A tryptophan at one edge of a patch of helices and loops marks this site on a DUF2132 domain-containing protein from Pseudomonadota. The binder, an 83-residue miniprotein, lays a β-sheet across the patch. All structures here are predicted, and every verdict on binding comes from scoring their interfaces, with nothing measured.

Target sequence: MNQTSKDPLHGKKLADILDELLDYYGGFDGLSREVDIRCFCIDPSVKSSLKFLRTTPWAREKVESLYLYVLRQKAKAAKQAALESENE

Starting binder: DDDDVKSGFFNFEGEKMVFIVDFENNKFMFATEKKEATLTGVKISDAPKIAKALLKEFGFEDTPENRKELAEKIVAAYNKILQ

Here is the predicted structure of the unmutated complex.
């Protein structure tokens, strides 16, 4: 994803993205297994992680791409659950 | 208190180096367009040791001149961050 004026996550706060990923993967231990970013492994904290992501575009892109994947997985799971409720 | 994690940058060997300091956890983070490094349990007085580790991690030649220049730039960036 290029750093262009047409960011598909425009208006989405990076802090909220990180919080949602941490919730989905069960903390920094889970998140660090999904993306190769050393600051998620080594004395991780939300504050230091956000600063790193805000200043390191390639790392931010990795995190945003993972977030889009997670959104797709949540939508897929919700659709499957709804179908099972109706067809059971 | 919002100042626990700060960043700056410097140029070394034609590369822009992002430098991030987590003051509460004594953690220094460095990044270029291609690579990153995170060091814990370090102090700014360790700048020569930090510089030597970064030359290796980022693939720069480990010479006395490079160690001195990089250490000086780290210290300068750190002092700017404190202001």
């Amino acid at each position: 994803m290029n750093q262009t004026s047409k960011d598909p996550l425009h208006g989405k706060k990076l802090a909220d993205i990180l919080d949602e990923l941490l919730d989905y993967y069960g903390g920094f231990d889970g998140l660090s297994r999904e993306v190769d970013i050393r600051c998620f492994c080594i004395d991780p904290s939300v504050k230091s992680s956000l600063k790193f992501l805000r200043t390191t575009p390639w790392a931010r892109e990795k995190v945003e791409s993972l977030y889009l994947y997670v959104l797709r997985q949540k939508a897929k799971a919700a659709k499957q659950a709804a179908l099972e409720s109706e067809n059971e | 208190d919002d100042d626990d994690v700060k960043s700056g940058f410097f140029n070394f060997e034609g590369e822009k180096m992002v430098f991030i300091v987590d003051f509460e956890n004594n953690k220094f983070m460095f990044a270029t367009e291609k690579k990153e490094a995170t060091l814990t349990g370090v102090k700014i007085s360790d700048a020569p040791k930090i510089a030597k580790a970064l030359l290796k991690e980022f693939g720069f030649e480990d010479t006395p001149e490079n160690r001195k220049e990089l250490a000086e730039k780290i210290v300068a960036a750190y002092n700017k961050i404190l202001q």

In the starting model, binder I20, M29 and A31 gather around target F52, while binder V5 rests against target K47, S48 and K51. The binder's fourth strand runs past target R38, I42 and D43, and its T32 makes a backbone hydrogen bond to the tryptophan, W58. Salt bridges join binder D4 to target K47 and binder E57 to target R38. Each variant carries one or more swaps in the binder and is compared with the baseline, the best design up to that point.

K27R/E33L is predicted to diminish binding sharply. In the baseline, K27 on the third strand hydrogen-bonds to target S48 and to the backbone of target I42 and D43, while the binder's loop residue E33 only grazes target W58. The variant cannot be placed reliably on the target. Arginine keeps the charge, but its broad, flat tip may not fit where lysine's compact amine does, although either swap could be responsible.

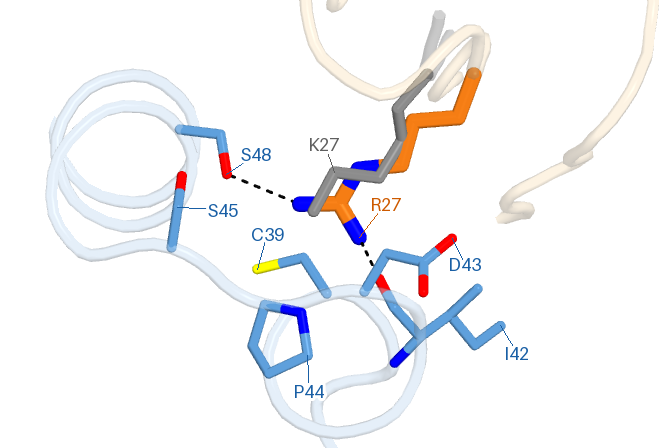
K27R near target I42, D43 and S48, with the old side chain in gray, the new one in orange and target residues in blue. These views use one predicted model apiece and draw its polar contacts as dashes; the text goes by what most predictions agree on, which may be fewer bonds.

K27R/E33Q also brings a large predicted drop in binding, again without a dependable model of the complex. Glutamine is much closer to the original glutamate than leucine is, yet the result is alike. Suspicion falls on the shared arginine, though both variants also remove the charge at binder position 33.

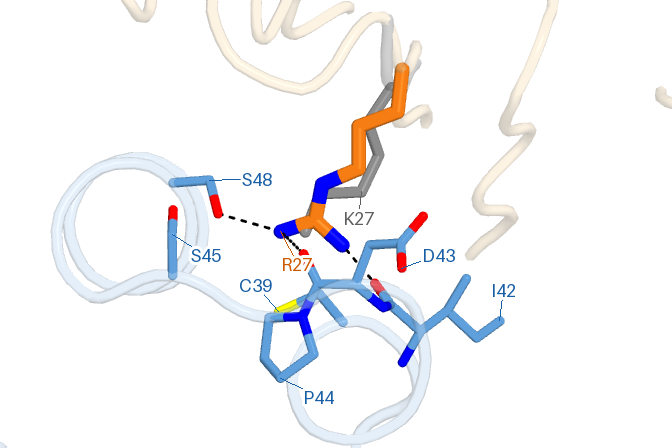
K27R, from the K27R/E33Q variant, with target I42, D43, P44 and S48.

With A31F/E36L, predicted binding falls steeply. A31 on the third strand lies against target F52, and E36 on the fourth hydrogen-bonds to the backbone of target R38 while leaning on R38, F52 and W58. No trustworthy arrangement emerges for the variant. A phenyl ring may crowd the space that a methyl group filled, and leucine's side chain cannot hydrogen-bond, but the two effects are not separated.

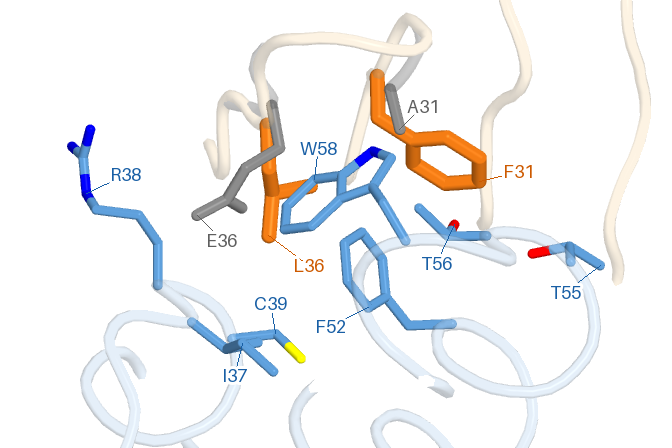
A31F/E36L laid onto the earlier design's pose, with target R38, F52 and W58.

T38D is predicted to diminish binding. The threonine, on the fourth strand, sits against target R38 and I42, and with aspartate the binder's position becomes uncertain. An acid beside an arginine might look attractive, but this spot also faces a hydrophobic isoleucine. Partly burying a charge and losing a β-branched residue suited to strands are both plausible costs.

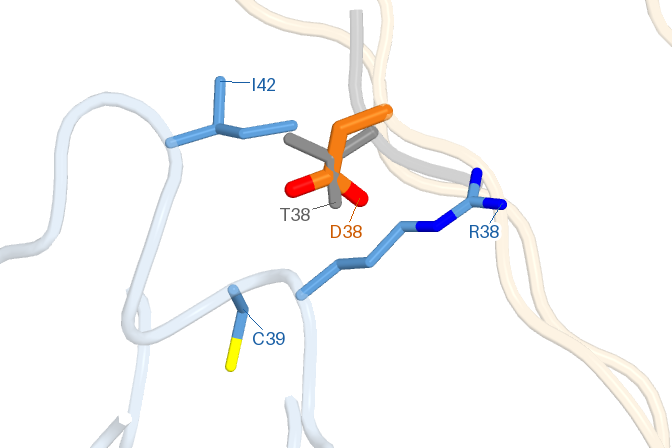
T38D beside target R38, C39 and I42.

T40S is predicted to boost binding. Farther along the same strand, T40 rests on target I42 and D43. Serine gives up the I42 contact, stays against D43 and forms a hydrogen bond to it, perhaps because the hydroxyl turns more freely without a neighboring methyl group. Binder E33 also gains a backbone hydrogen bond to target W58. This variant becomes the baseline.

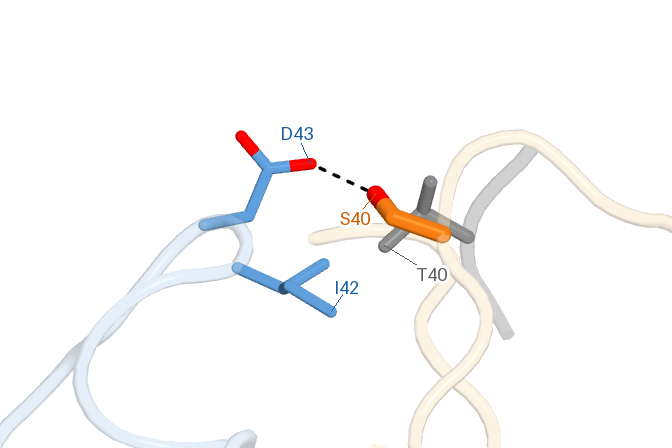
T40S next to target I42 and D43.

E36Q raises predicted binding further. Glutamine keeps the hydrogen bond to the backbone of target R38 and adds one to the backbone of target D36, and its packing shifts from F52 to I37 while retaining R38 and W58. An amide can donate hydrogen bonds as well as accept them, which probably suits this stretch of backbone better than a carboxylate does. Elsewhere, the salt bridge from binder E57 to target R38 is regained, and binder T38 loses a hydrogen bond it had to the target C39 backbone. The baseline now carries E36Q/T40S.

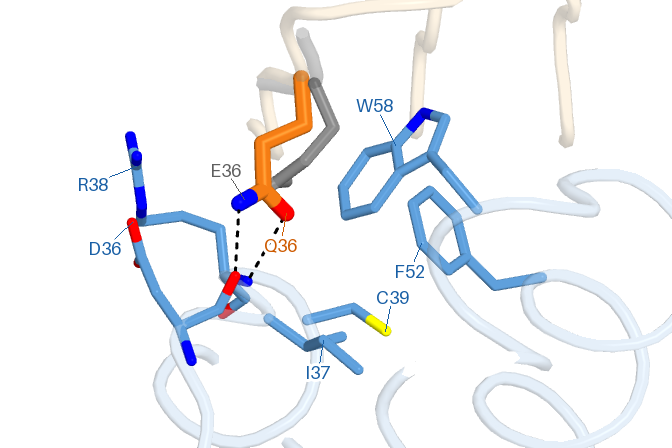
E36Q among target D36, I37, R38, F52 and W58.

D22V is predicted to diminish binding greatly. On the second strand, valine lies against target S48 just as aspartate does, and binder N25 even gains packing and a hydrogen bond with target D43. These contacts do not explain the loss. One possibility is that the aspartate helps to organize the nearby turn or to position binder K27.

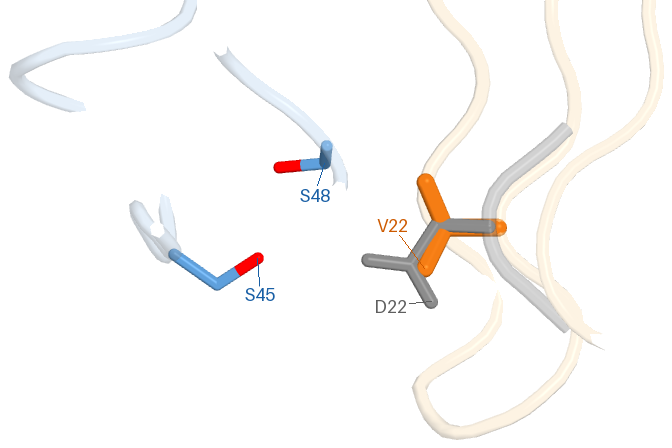
D22V facing target S45 and S48.

For F30Y, the prediction is diminished binding. Both rings, on the third strand, make only marginal contact with target F52, and the one difference at the interface is added packing of binder K27 on target D43. Since side chains alternate along a strand, position 30 probably points into the binder's core, where an extra hydroxyl could be awkward.

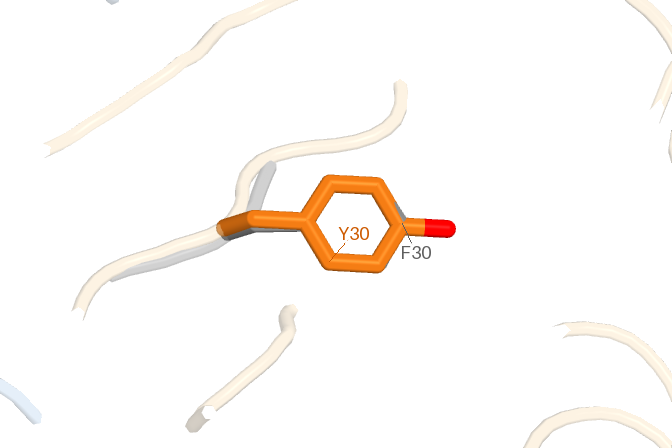
F30Y, with no target residue close enough to be drawn.

A severe loss of predicted binding follows K27A. Alanine has neither the reach nor the amine to make lysine's hydrogen bonds to target S48 and the I42 and D43 backbone, and the binder no longer docks convincingly. As a single swap, it shows that the modelled complex depends heavily on this side chain.

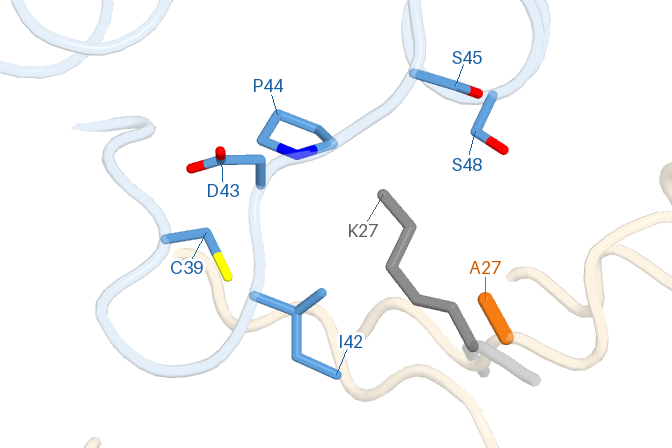
K27A opposite target I42, D43 and S48.

V5I/F30L is predicted to diminish binding by a wide margin. V5 on the first strand nestles against target K47, S48 and K51, whereas F30 hardly reaches F52, and the variant has no reliable bound arrangement. Isoleucine may be too large for the first site, or leucine may underfill the binder's core. The pair does not reveal which matters.

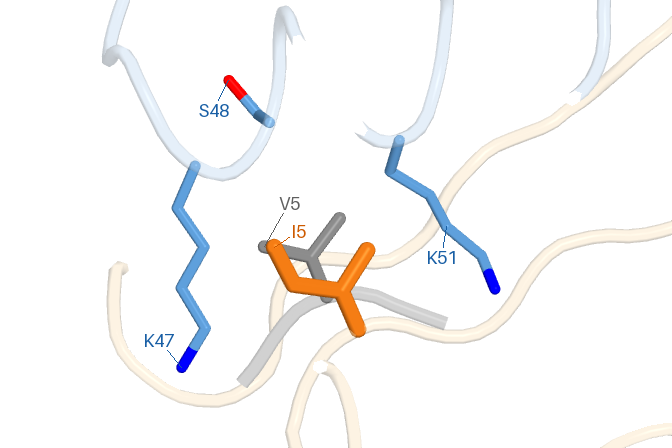
V5I, from the V5I/F30L variant, against target K47, S48 and K51.

N25A leaves predicted binding essentially unchanged. The asparagine, in a binder loop, only brushes target S45, and alanine makes an equally faint contact with target D43. The amide appears dispensable at this rim of the interface, and the baseline keeps N25.

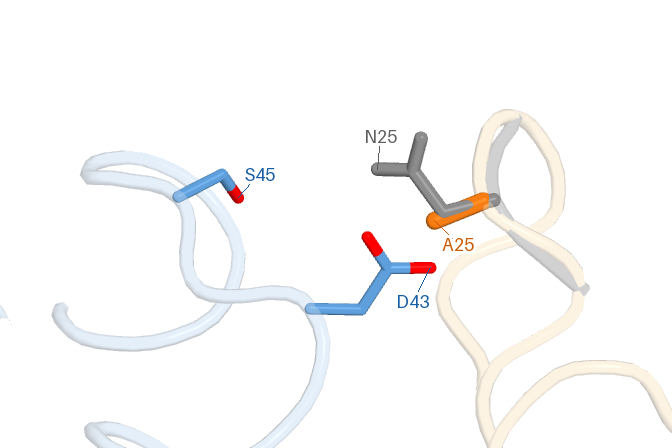
N25A near target D43 and S45.

K27Y is predicted to diminish binding drastically, and the model loses any firm placement of the binder. Tyrosine offers a hydroxyl, but on a rigid, uncharged ring. It seems unable to stand in for a flexible chain whose amine can reach target S48 and the backbone of I42 and D43 together.

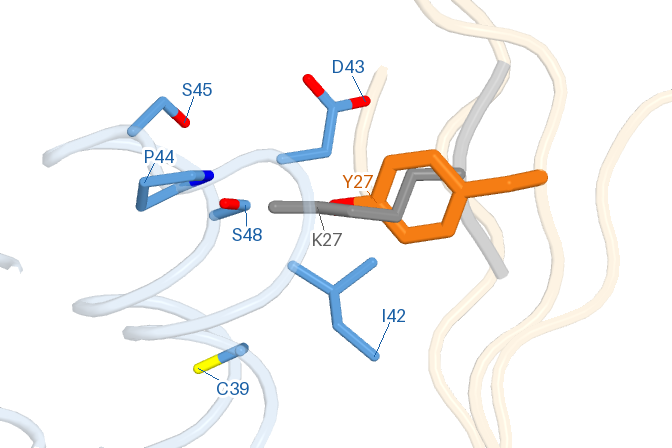
K27Y with target C39, I42, D43 and S48.

Under Q36E/T38V, predicted binding declines. The restored glutamate keeps the hydrogen bond to the target R38 backbone and touches F52 again, but loses the bond to the target D36 backbone. Valine covers target R38, C39 and I42 as threonine does, while binder M29 loses contact with C39. The earlier single swap at position 36 makes glutamate the likelier cause, though valine's share is not isolated.

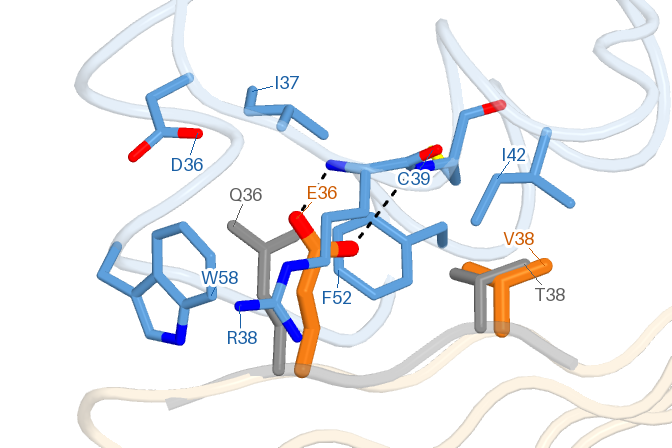
Q36E/T38V alongside target D36, R38, C39, I42 and W58.

Q36K is predicted to diminish binding markedly. Glutamine's hydrogen bonds to the backbone of target D36 and R38 give way to a complex that cannot be modelled with confidence. Lysine can donate hydrogen bonds but cannot accept them, and it brings a positive charge close to target R38, so it may be a poor match on both grounds.

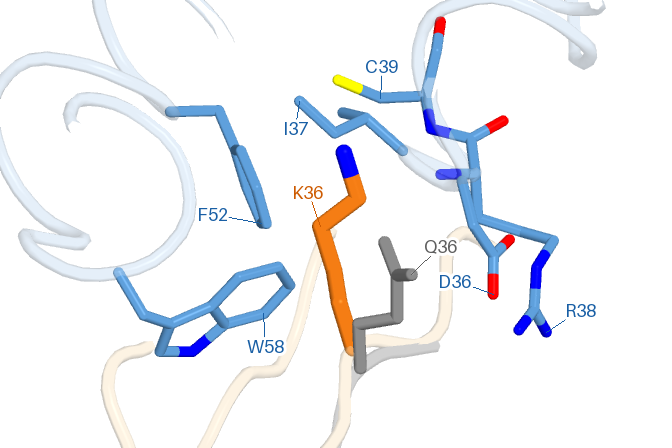
Q36K laid onto the earlier design's pose, near target D36, R38 and W58.

K27I lowers predicted binding. Isoleucine rests against target D43 but makes none of lysine's hydrogen bonds to S48 or the I42 and D43 backbone. The binder stays docked, and the loss is smaller than with alanine or tyrosine. A branched aliphatic side chain may preserve some fit here without replacing the polar contacts.

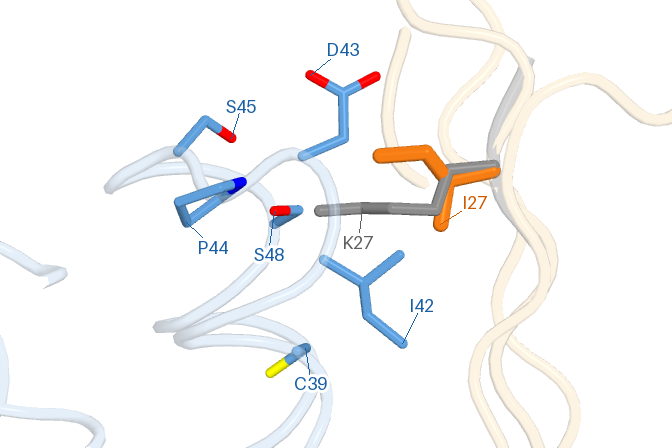
K27I beside target I42, D43 and S48.

D2E makes no appreciable difference to predicted binding. Neither acid, near the binder's N-terminus, holds a lasting contact with the target. Binder T38 recovers its hydrogen bond to the target C39 backbone with no evident benefit, and the swap is not carried forward.

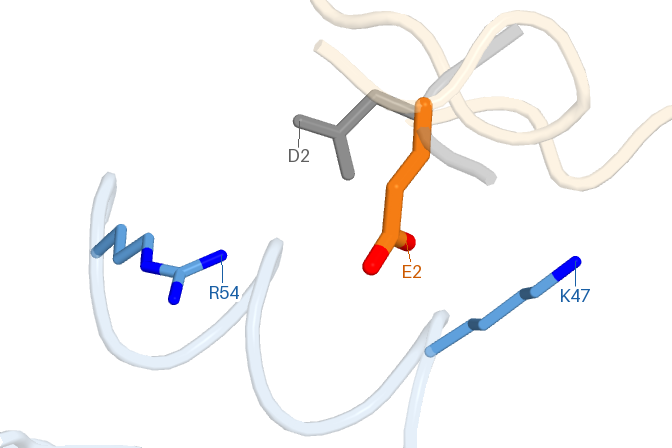
D2E with target K47 and R54.

G8Q/T38V is predicted to boost binding and becomes the baseline. Position 8, on the first strand, has no persistent target contact as glycine or glutamine, and valine at 38 meets the same target R38, C39 and I42 as threonine. The contacts therefore do not account for the gain. Replacing glycine may steady the sheet, and valine may better suit the nonpolar surface of C39 and I42, but neither swap is tested alone.

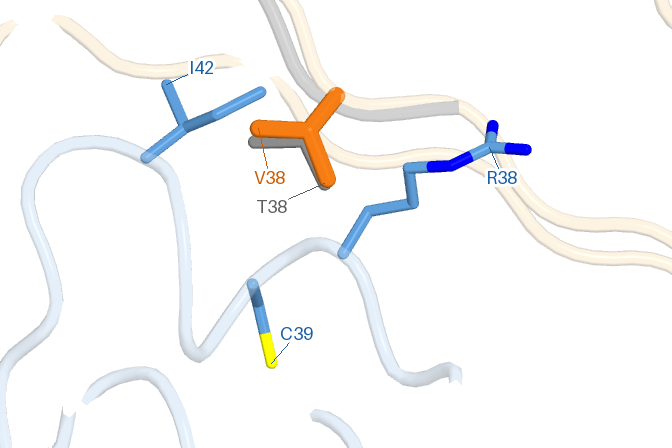
T38V, from the G8Q/T38V variant, against target R38, C39 and I42.

The best design overall is G8Q/E36Q/T38V/T40S. It has a confidently modelled interface and is predicted to bind far better than the starting binder.

Final binder: DDDDVKSQFFNFEGEKMVFIVDFENNKFMFATEKKQAVLSGVKISDAPKIAKALLKEFGFEDTPENRKELAEKIVAAYNKILQ

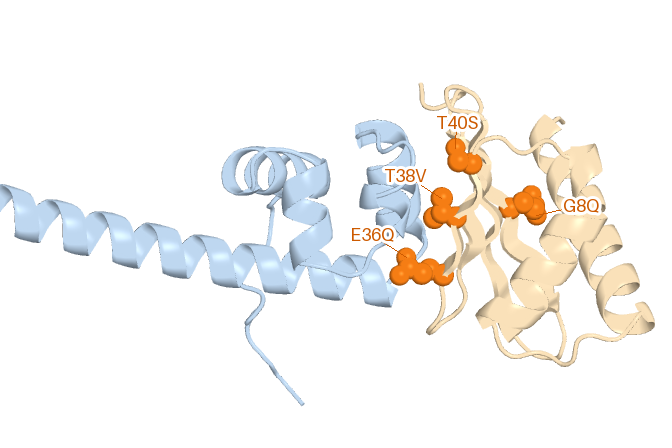
The whole final complex, with the target in pale blue, the binder in pale orange and side chains that differ from the start as orange spheres.

For this target, the predictions favor a sheet that combines well-placed hydrogen bonds with modest nonpolar side chains. Binder position 27 calls for lysine, directed at target S48 and the I42 and D43 backbone. Position 36 does best with glutamine, which engages the backbone of target D36 and R38, and position 40 prefers serine to threonine for bonding to target D43. Position 38 accommodates threonine or valine against target R38, C39 and I42, with valine favored in the company of Q8.

Around these, the best model retains binder I20, M29 and A31 on target F52, V5 against target K47, S48 and K51, and D22 beside target S48. Binder T32 and E33 hold target W58 through backbone hydrogen bonds, and D4 and E57 form salt bridges with target K47 and R38. Most of these supporting positions are not probed individually, while binder positions 2 and 25 tolerate the swaps tried.

The predictions argue against replacing binder K27, putting either glutamate or lysine at 36, placing aspartate at 38, or introducing D22V or F30Y. Extra bulk at 5 or 31 is also suspect, though it is seen only in paired swaps. Even residues with little direct contact, such as binder F30, can matter to predicted binding, probably by maintaining the shape of the sheet.